The starting design was an antibody Fv that sat against a largely helical surface of aryl-sulfate sulfotransferase from Alphaproteobacteria. All structures and binding outcomes described here were computed, and none is an experimental finding.

Target sequence: MAGNGLIKRSVNLFGHATSISLEPVFWRALKRAADEEGLPLNTLVARIDEARTTNLSSAIRVWLFERALGH

Starting design: VH: QVQLVESGPEMRKPGESLKISCKTSGYTDDLQFIAWVRQLPGKGLQWMGIISLVLRVTRYHPSVQGHVTMSTDSSLTTAYLQWSSLKASDTGIYYCARLRKDGYYYTFLESWGQGTLVTVSS VL: DIQLTQSPDSLAVSLGERATINCKSSQSLFSSLFQKDALAWYQHKSGQPPKLLFFWASTRASGVSDRFSGSGSGTDFTLTIDNLQAEDVALYYCQHKLKTPENFGQGTKLEIK

Predicted complex (target, then binder):
């Protein structure tokens, strides 16, 4: 497919580098959400990580889902 | 021109499986939210759930949680509603609807499919 | 879950007169994010898909006659149809969009008297 479906990026969460793989559309949506919140991407990911009950990639997808619905 | 084209009428017996479809004008860089809404005989419109085709995340109304499954195809252009075991009480008309996009947010059900009649009887 | 109760369940109104349909929510539909009430109205004619009439309580959807108006806030909302026409015979539903499940009201049947 137009390349692989996943892009791996390293983010620093509370002093630890964490690797996250998401499709490009998710990275764009996450970056846009961070900009709209006035937060660095790293800070937004840390916030999602702190609140999650599932693996981080799934938590990000759910967070984007709920935010897009304006709930 | 946004269009939602649903699959044709279905007749089934209780206990049988069924998968109906809703073909959308797909946009891969859009989160593409589709809601499913049904009308059972003698009843009003009932919100069943919502899926983002791109995120592949779903939320179901509690009354259908565990009874139906919402999914999409690999091209992210078709929404599916699926039963592994139909009940007679599933008889009704099933609509898919696309959420209006207001800036970054997806809100109200603006574009609707024509409806799929599902009849489940012995 | 948020419940929506419409009143009346059915009504008959003479051609050219005003029809009024109410929707009451079990809790406030005000969205602090949008600074608006998360409520929509739909028209559903037999043999057709539902049609969006209003969103954010009072914002008219494209292609909706100016004879229709939406009003209200918080927990109480109203759909008004002035100068009633024969083509307005339909079922009418409110729906909230504050959180999942995004329930509809039970519907109101409008007929010509």

Binder residues carry the prefix H: (heavy chain) or L: (light chain) and are numbered sequentially along each chain; target residues have no prefix. H:Phe33 and CDR-H2 covered a hydrophobic patch around Phe26, Phe65 and Leu69, beside a salt bridge from H:Arg59 to Glu66. CDR-H3 lay against Glu36, Arg67 and Ala68, while the light chain met the terminal Gly70 and His71. Each round mutated the baseline, meaning the best design up to that point.

In round 1, phenylalanine in place of H:Ile50 was predicted to bind less tightly than the baseline. The isoleucine had rested on Leu69, and the ring reached Phe65 as well. However, H:Lys101 came close to Arg32, so charge repulsion or crowding by the ring may have outweighed the added contact.

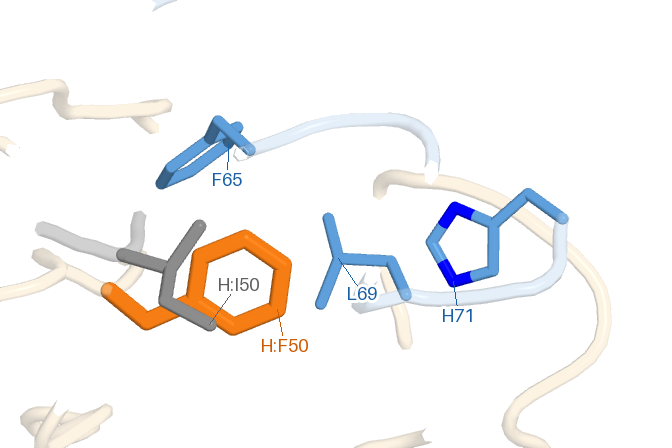
Phenylalanine (orange) in place of H:Ile50 (gray), with target residues Phe65, Leu69 and His71 (blue). Only one of the repeated predictions is pictured each time, with dashes for its possible hydrogen bonds; the text goes by what most predictions agree on, which may be fewer bonds.

Round 2 introduced asparagine in place of H:Phe33, tryptophan in place of H:Leu99, arginine in place of H:Tyr104 and isoleucine in place of L:Phe34. Predicted binding declined steeply. The pose shifted, and although the tryptophan met Ala68, Leu69 and Gly70, the other mutated positions lost their packing. Removing the aromatic cover from Phe65 was one plausible cost.

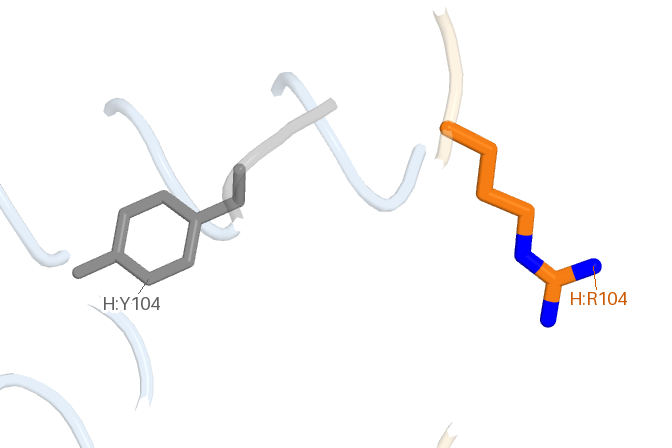
Arginine in place of H:Tyr104, with the earlier binder superposed on the new pose and no target residue near enough to draw.

Round 3 combined tryptophan in place of H:Val57, histidine in place of H:Tyr104, threonine in place of H:Tyr105 and valine in place of L:Lys99, and modelling ranked it below the baseline. The tryptophan added Phe26 and the histidine traded Glu36 for Arg32, but the threonine only grazed the stretch from Arg67 to Gly70. H:Ser52, H:Val54 and H:Leu55 also lost contacts.

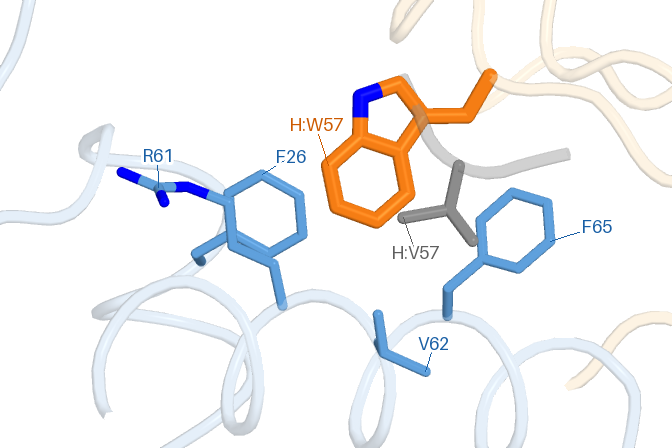
Tryptophan in place of H:Val57, with Phe26, Arg61, Val62 and Phe65.

With serine in place of H:Tyr106 in round 4, the Fv ended up with better predicted binding, and this variant became the baseline. The tyrosine's packing on Ala68 disappeared, but the main-chain hydrogen bond to that residue survived. H:Tyr104 now reached Ala33, H:Tyr105 hydrogen-bonded to Arg67, and L:Leu33 leaned on the same arginine. A small side chain probably let the surrounding loops settle closer to the target.

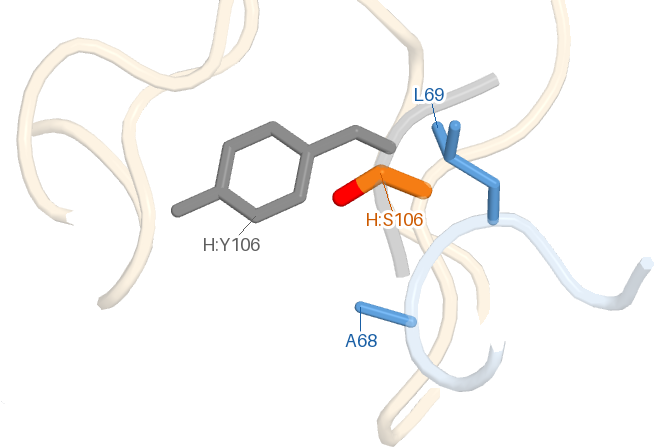
Serine in place of H:Tyr106, with Ala68 and Leu69.

In round 5, isoleucine in place of H:Thr58, glutamate in place of H:Tyr105, threonine in place of L:Lys97 and asparagine in place of L:Leu98 were predicted to strongly disfavor complex formation. No reliable pose emerged. Of the replaced residues, only H:Tyr105 had been substantially engaged, with Arg67, Ala68 and Gly70, making its loss a likely but unproven cause.

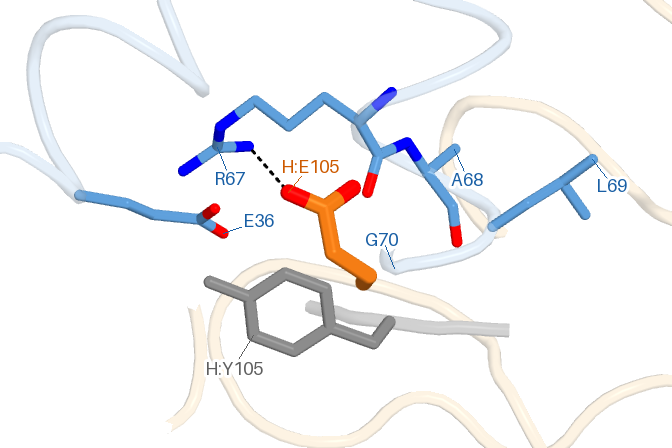
Glutamate in place of H:Tyr105, with Glu36, Arg67, Ala68 and Gly70.

The round 6 variant, with proline in place of H:Leu31, isoleucine in place of H:Leu99, leucine in place of H:Tyr104 and tryptophan in place of L:Leu98, was expected to bind far less tightly. Its position on the target was uncertain. In the baseline, H:Tyr104 had spanned Arg32, Ala33, Glu36, Arg67 and Ala68, whereas the other sites were peripheral. Losing that ring or constraining CDR-H1 with proline could each have contributed.

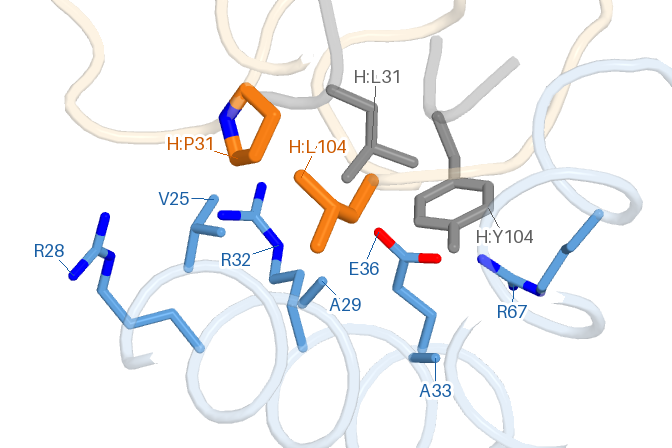
Leucine in place of H:Tyr104 and proline in place of H:Leu31, with Ala29, Arg32, Glu36 and Arg67.

Round 7 put phenylalanine in place of H:Leu55, and the computed outcome was a decline in binding. The ring kept the leucine's contacts with Phe26, Leu64 and Phe65 and added Val25 and Ala29. Meanwhile H:Val57 left Arg61, H:Tyr104 left Ala33, and H:Tyr105 lost its hydrogen bond to Arg67. In this setting, the extra bulk seemed to come at the expense of other contacts.

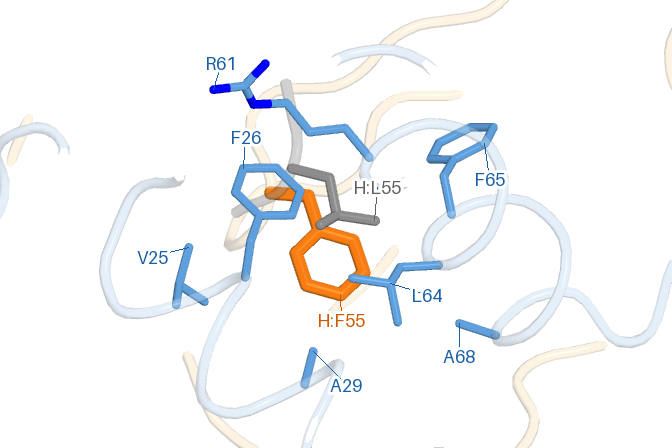
Phenylalanine in place of H:Leu55, with Val25, Phe26, Ala29, Leu64 and Phe65.

In round 8, methionine in place of H:Leu31, valine in place of H:Phe33, asparagine in place of L:Phe34 and serine in place of L:Glu102 ranked far below the baseline in predicted binding. The complex could not be modelled with confidence. The mutations removed rings that had covered Phe65, Ala68, Leu69 and Gly70, along with the carboxylate bonded to His71, and their effects could not be separated.

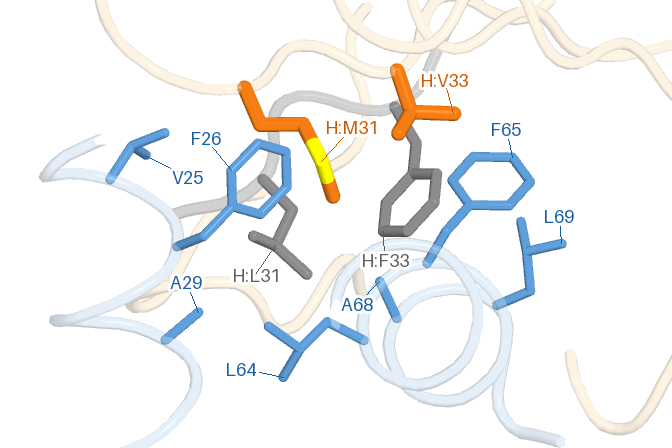
Valine in place of H:Phe33 and methionine in place of H:Leu31, with Leu64, Phe65, Ala68 and Leu69.

As for leucine in place of L:Thr100 in round 9, the Fv was predicted to bind about as well as before, and the mutation was not kept. Leucine lay against His71, which threonine had only brushed. H:Val57 gained Val62 while L:Leu33 lost Arg67, suggesting an even exchange.

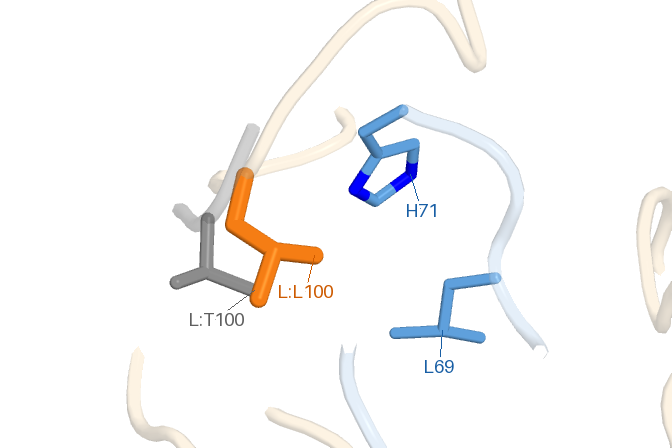
Leucine in place of L:Thr100, with Leu69 and His71.

In round 10, proline in place of H:Asp30, threonine in place of H:Ile51, asparagine in place of H:Leu55 and valine in place of H:Tyr105 appeared in the model to greatly hinder complex formation. No dependable pose was found. The set removed the aspartate that had formed a salt bridge with Arg32, made a hydrophobic contact residue polar, and took away the tyrosine bonded to Arg67. Any of these might have mattered.

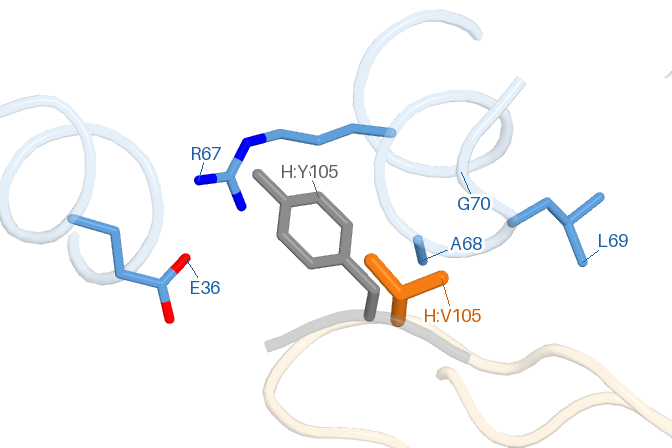
Valine in place of H:Tyr105, with Glu36, Arg67, Ala68 and Gly70.

The round 11 variant, leucine in place of H:Val57, was expected to bind about as well as the baseline and was not adopted. The longer side chain retained Arg61 and Phe65 and reached Val62, a gain perhaps offset by the loss of the hydrogen bond between H:Tyr105 and Arg67.

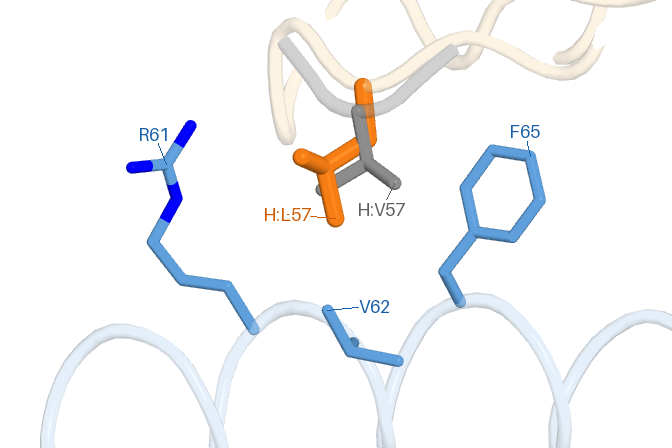
Leucine in place of H:Val57, with Arg61, Val62 and Phe65.

Round 12 brought tryptophan in place of H:Phe33, lysine in place of H:Leu55, alanine in place of H:Tyr105 and lysine in place of H:Ser106. Computed binding fell sharply, and the pose was unresolved. Lysine would be costly to bury among Phe26, Leu64 and Phe65, and alanine could not reproduce the tyrosine's hold on Arg67, although neither effect was isolated.

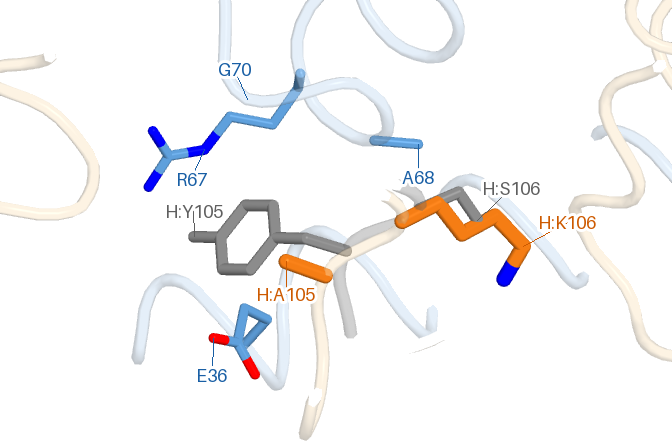
Alanine in place of H:Tyr105 and lysine in place of H:Ser106, superposed on the earlier pose, with Glu36, Arg67, Ala68 and Gly70.

For round 13, modelling of tryptophan in place of H:Phe33, leucine in place of H:Thr58, phenylalanine in place of H:Ser106 and asparagine in place of L:Thr100 put the variant far below the baseline. The tryptophan kept the original ring's partners, and H:Phe106 packed against Ala68 with the backbone bond intact. Yet H:Ser52 and H:Leu55 both came off Phe65, suggesting that the added bulk displaced CDR-H2.

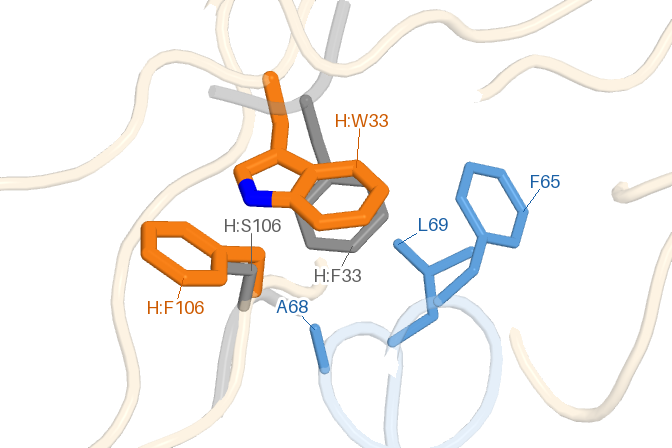
Tryptophan in place of H:Phe33 and phenylalanine in place of H:Ser106, with Phe65, Ala68 and Leu69.

With tryptophan in place of L:Lys99 in round 14, predicted binding ended up about the same, and the baseline stood. Both side chains merely skimmed His71, which probably explained why so large a chemical change mattered so little.

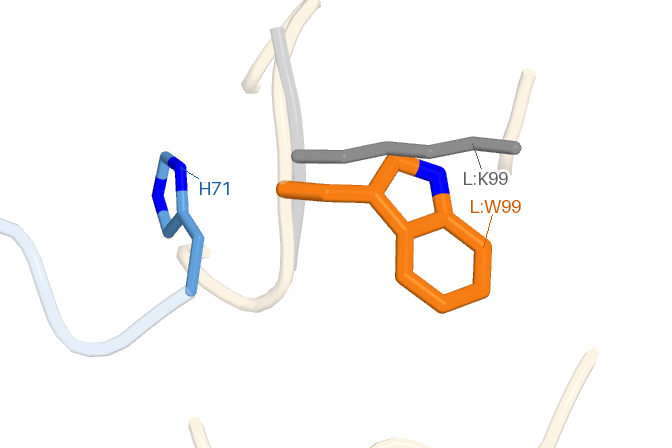
Tryptophan in place of L:Lys99, with His71.

In round 15, threonine in place of H:Ser106 was predicted to disfavor complex formation relative to the baseline. The backbone bond to Ala68 persisted, and new contacts included a hydrogen bond from H:Tyr104 to the Leu64 main chain. However, H:Ile50 lost Leu69, H:Tyr104 lost Ala33, and H:Tyr105 lost its bond to Arg67. Even one branching methyl group apparently altered how the loop sat.

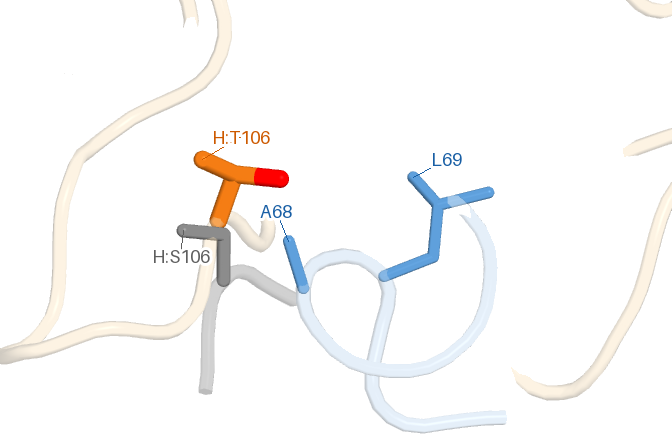
Threonine in place of H:Ser106, with Ala68 and Leu69.

The round 16 variant, proline in place of H:Tyr104, was expected to bind less tightly. Where the tyrosine had bridged from Arg32 and Ala33 across to Arg67 and Ala68, proline retained only Glu36. The H:Tyr105 hydrogen bond and L:Leu33 packing at Arg67 also vanished, so the tyrosine may have supported its neighbors as well.

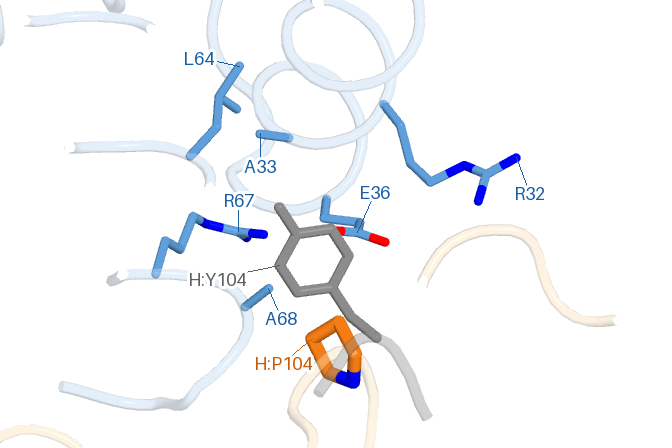
Proline in place of H:Tyr104, with Arg32, Ala33, Glu36, Arg67 and Ala68.

Round 17 introduced aspartate in place of H:Ser52, serine in place of L:Leu33, tyrosine in place of L:Leu98 and isoleucine in place of L:Glu102. The predicted outcome was a large decline, with no trustworthy pose. Possible causes included a charge beside Phe65, reduced packing on Arg67 and Gly70, and removal of the hydrogen-bond partner of His71.

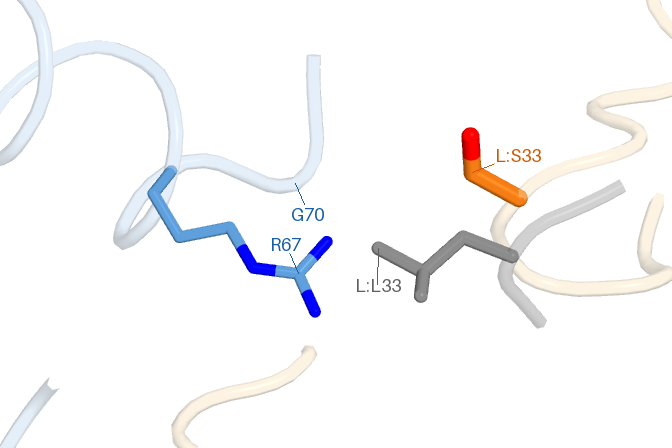
Serine in place of L:Leu33, superposed on the earlier pose, with Arg67 and Gly70.

In round 18, modelling of asparagine in place of H:Ser52, phenylalanine in place of H:Leu55, leucine in place of H:Val57 and glutamine in place of L:Lys99 ranked the variant above the baseline, which it replaced. H:Asn52 stayed on Phe65, H:Phe55 added Val25 and Ala29, H:Leu57 added Phe26, and L:Gln99 remained peripheral. The gain came despite H:Ile50 leaving Leu69 and H:Tyr104 leaving Ala33 and Arg67. Alone, H:Phe55 had been unfavorable and H:Leu57 neutral, so the CDR-H2 residues may have fitted cooperatively, but no single mutation could be credited.

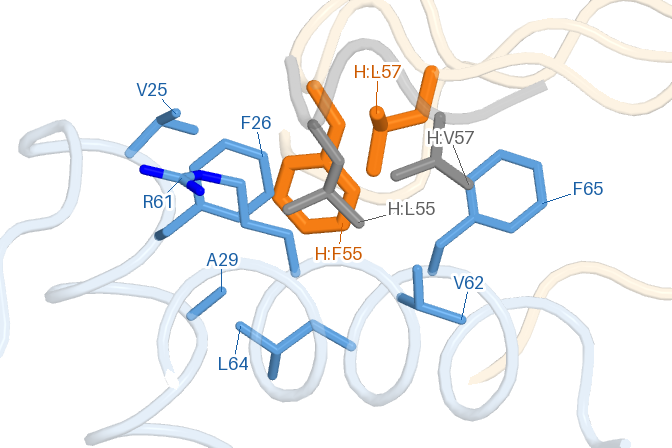
Phenylalanine in place of H:Leu55 and leucine in place of H:Val57, with Val25, Phe26, Ala29, Arg61 and Phe65.

The best design overall thus carried H:Ser106 from round 4 together with H:Asn52, H:Phe55, H:Leu57 and L:Gln99 from round 18. It was predicted to bind far better than the starting design, through a confidently modelled interface.

Final design: VH: QVQLVESGPEMRKPGESLKISCKTSGYTDDLQFIAWVRQLPGKGLQWMGIINLVFRLTRYHPSVQGHVTMSTDSSLTTAYLQWSSLKASDTGIYYCARLRKDGYYSTFLESWGQGTLVTVSS VL: DIQLTQSPDSLAVSLGERATINCKSSQSLFSSLFQKDALAWYQHKSGQPPKLLFFWASTRASGVSDRFSGSGSGTDFTLTIDNLQAEDVALYYCQHKLQTPENFGQGTKLEIK

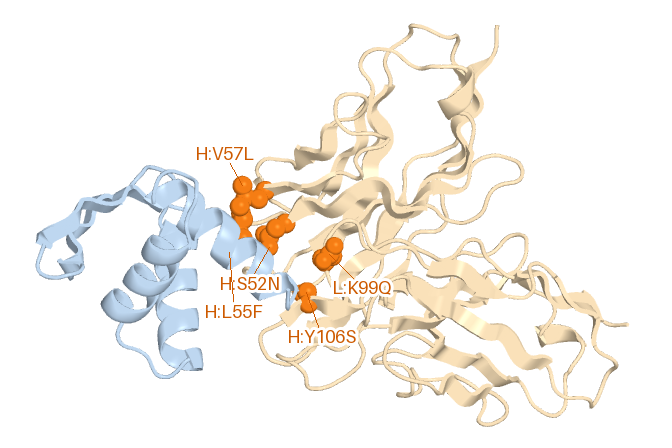
The final complex, with the target pale blue, the binder pale orange and side chains that differ from the start as orange spheres.

Taken together, the predictions favored a binder that covered the hydrophobic surface around Phe65 and Phe26, using phenylalanine at H:33, a compact neutral residue at H:52, and nonpolar side chains at H:55 and H:57 chosen together with their neighbors. In CDR-H3 they favored tyrosine at H:104, facing Glu36, and probably at H:105, facing Arg67, although the latter was never mutated alone. At H:106, where the backbone made the bond to Ala68, small unbranched serine did best. Around this core, the best design held salt bridges from H:Asp30 to Arg32 and H:Arg59 to Glu66, packing by L:Leu33 and L:Phe34 on Gly70, and a hydrogen bond from L:Glu102 to His71.

The predictions disfavored phenylalanine at H:50, proline at H:104, bulk or branching at H:106, and combinations that stripped interface aromatics or put charge at H:52 or H:55. Single mutations at L:99 and L:100 made little predicted difference. Extra contact at one position was not enough on its own, and was best judged alongside what the rest of the interface gave up.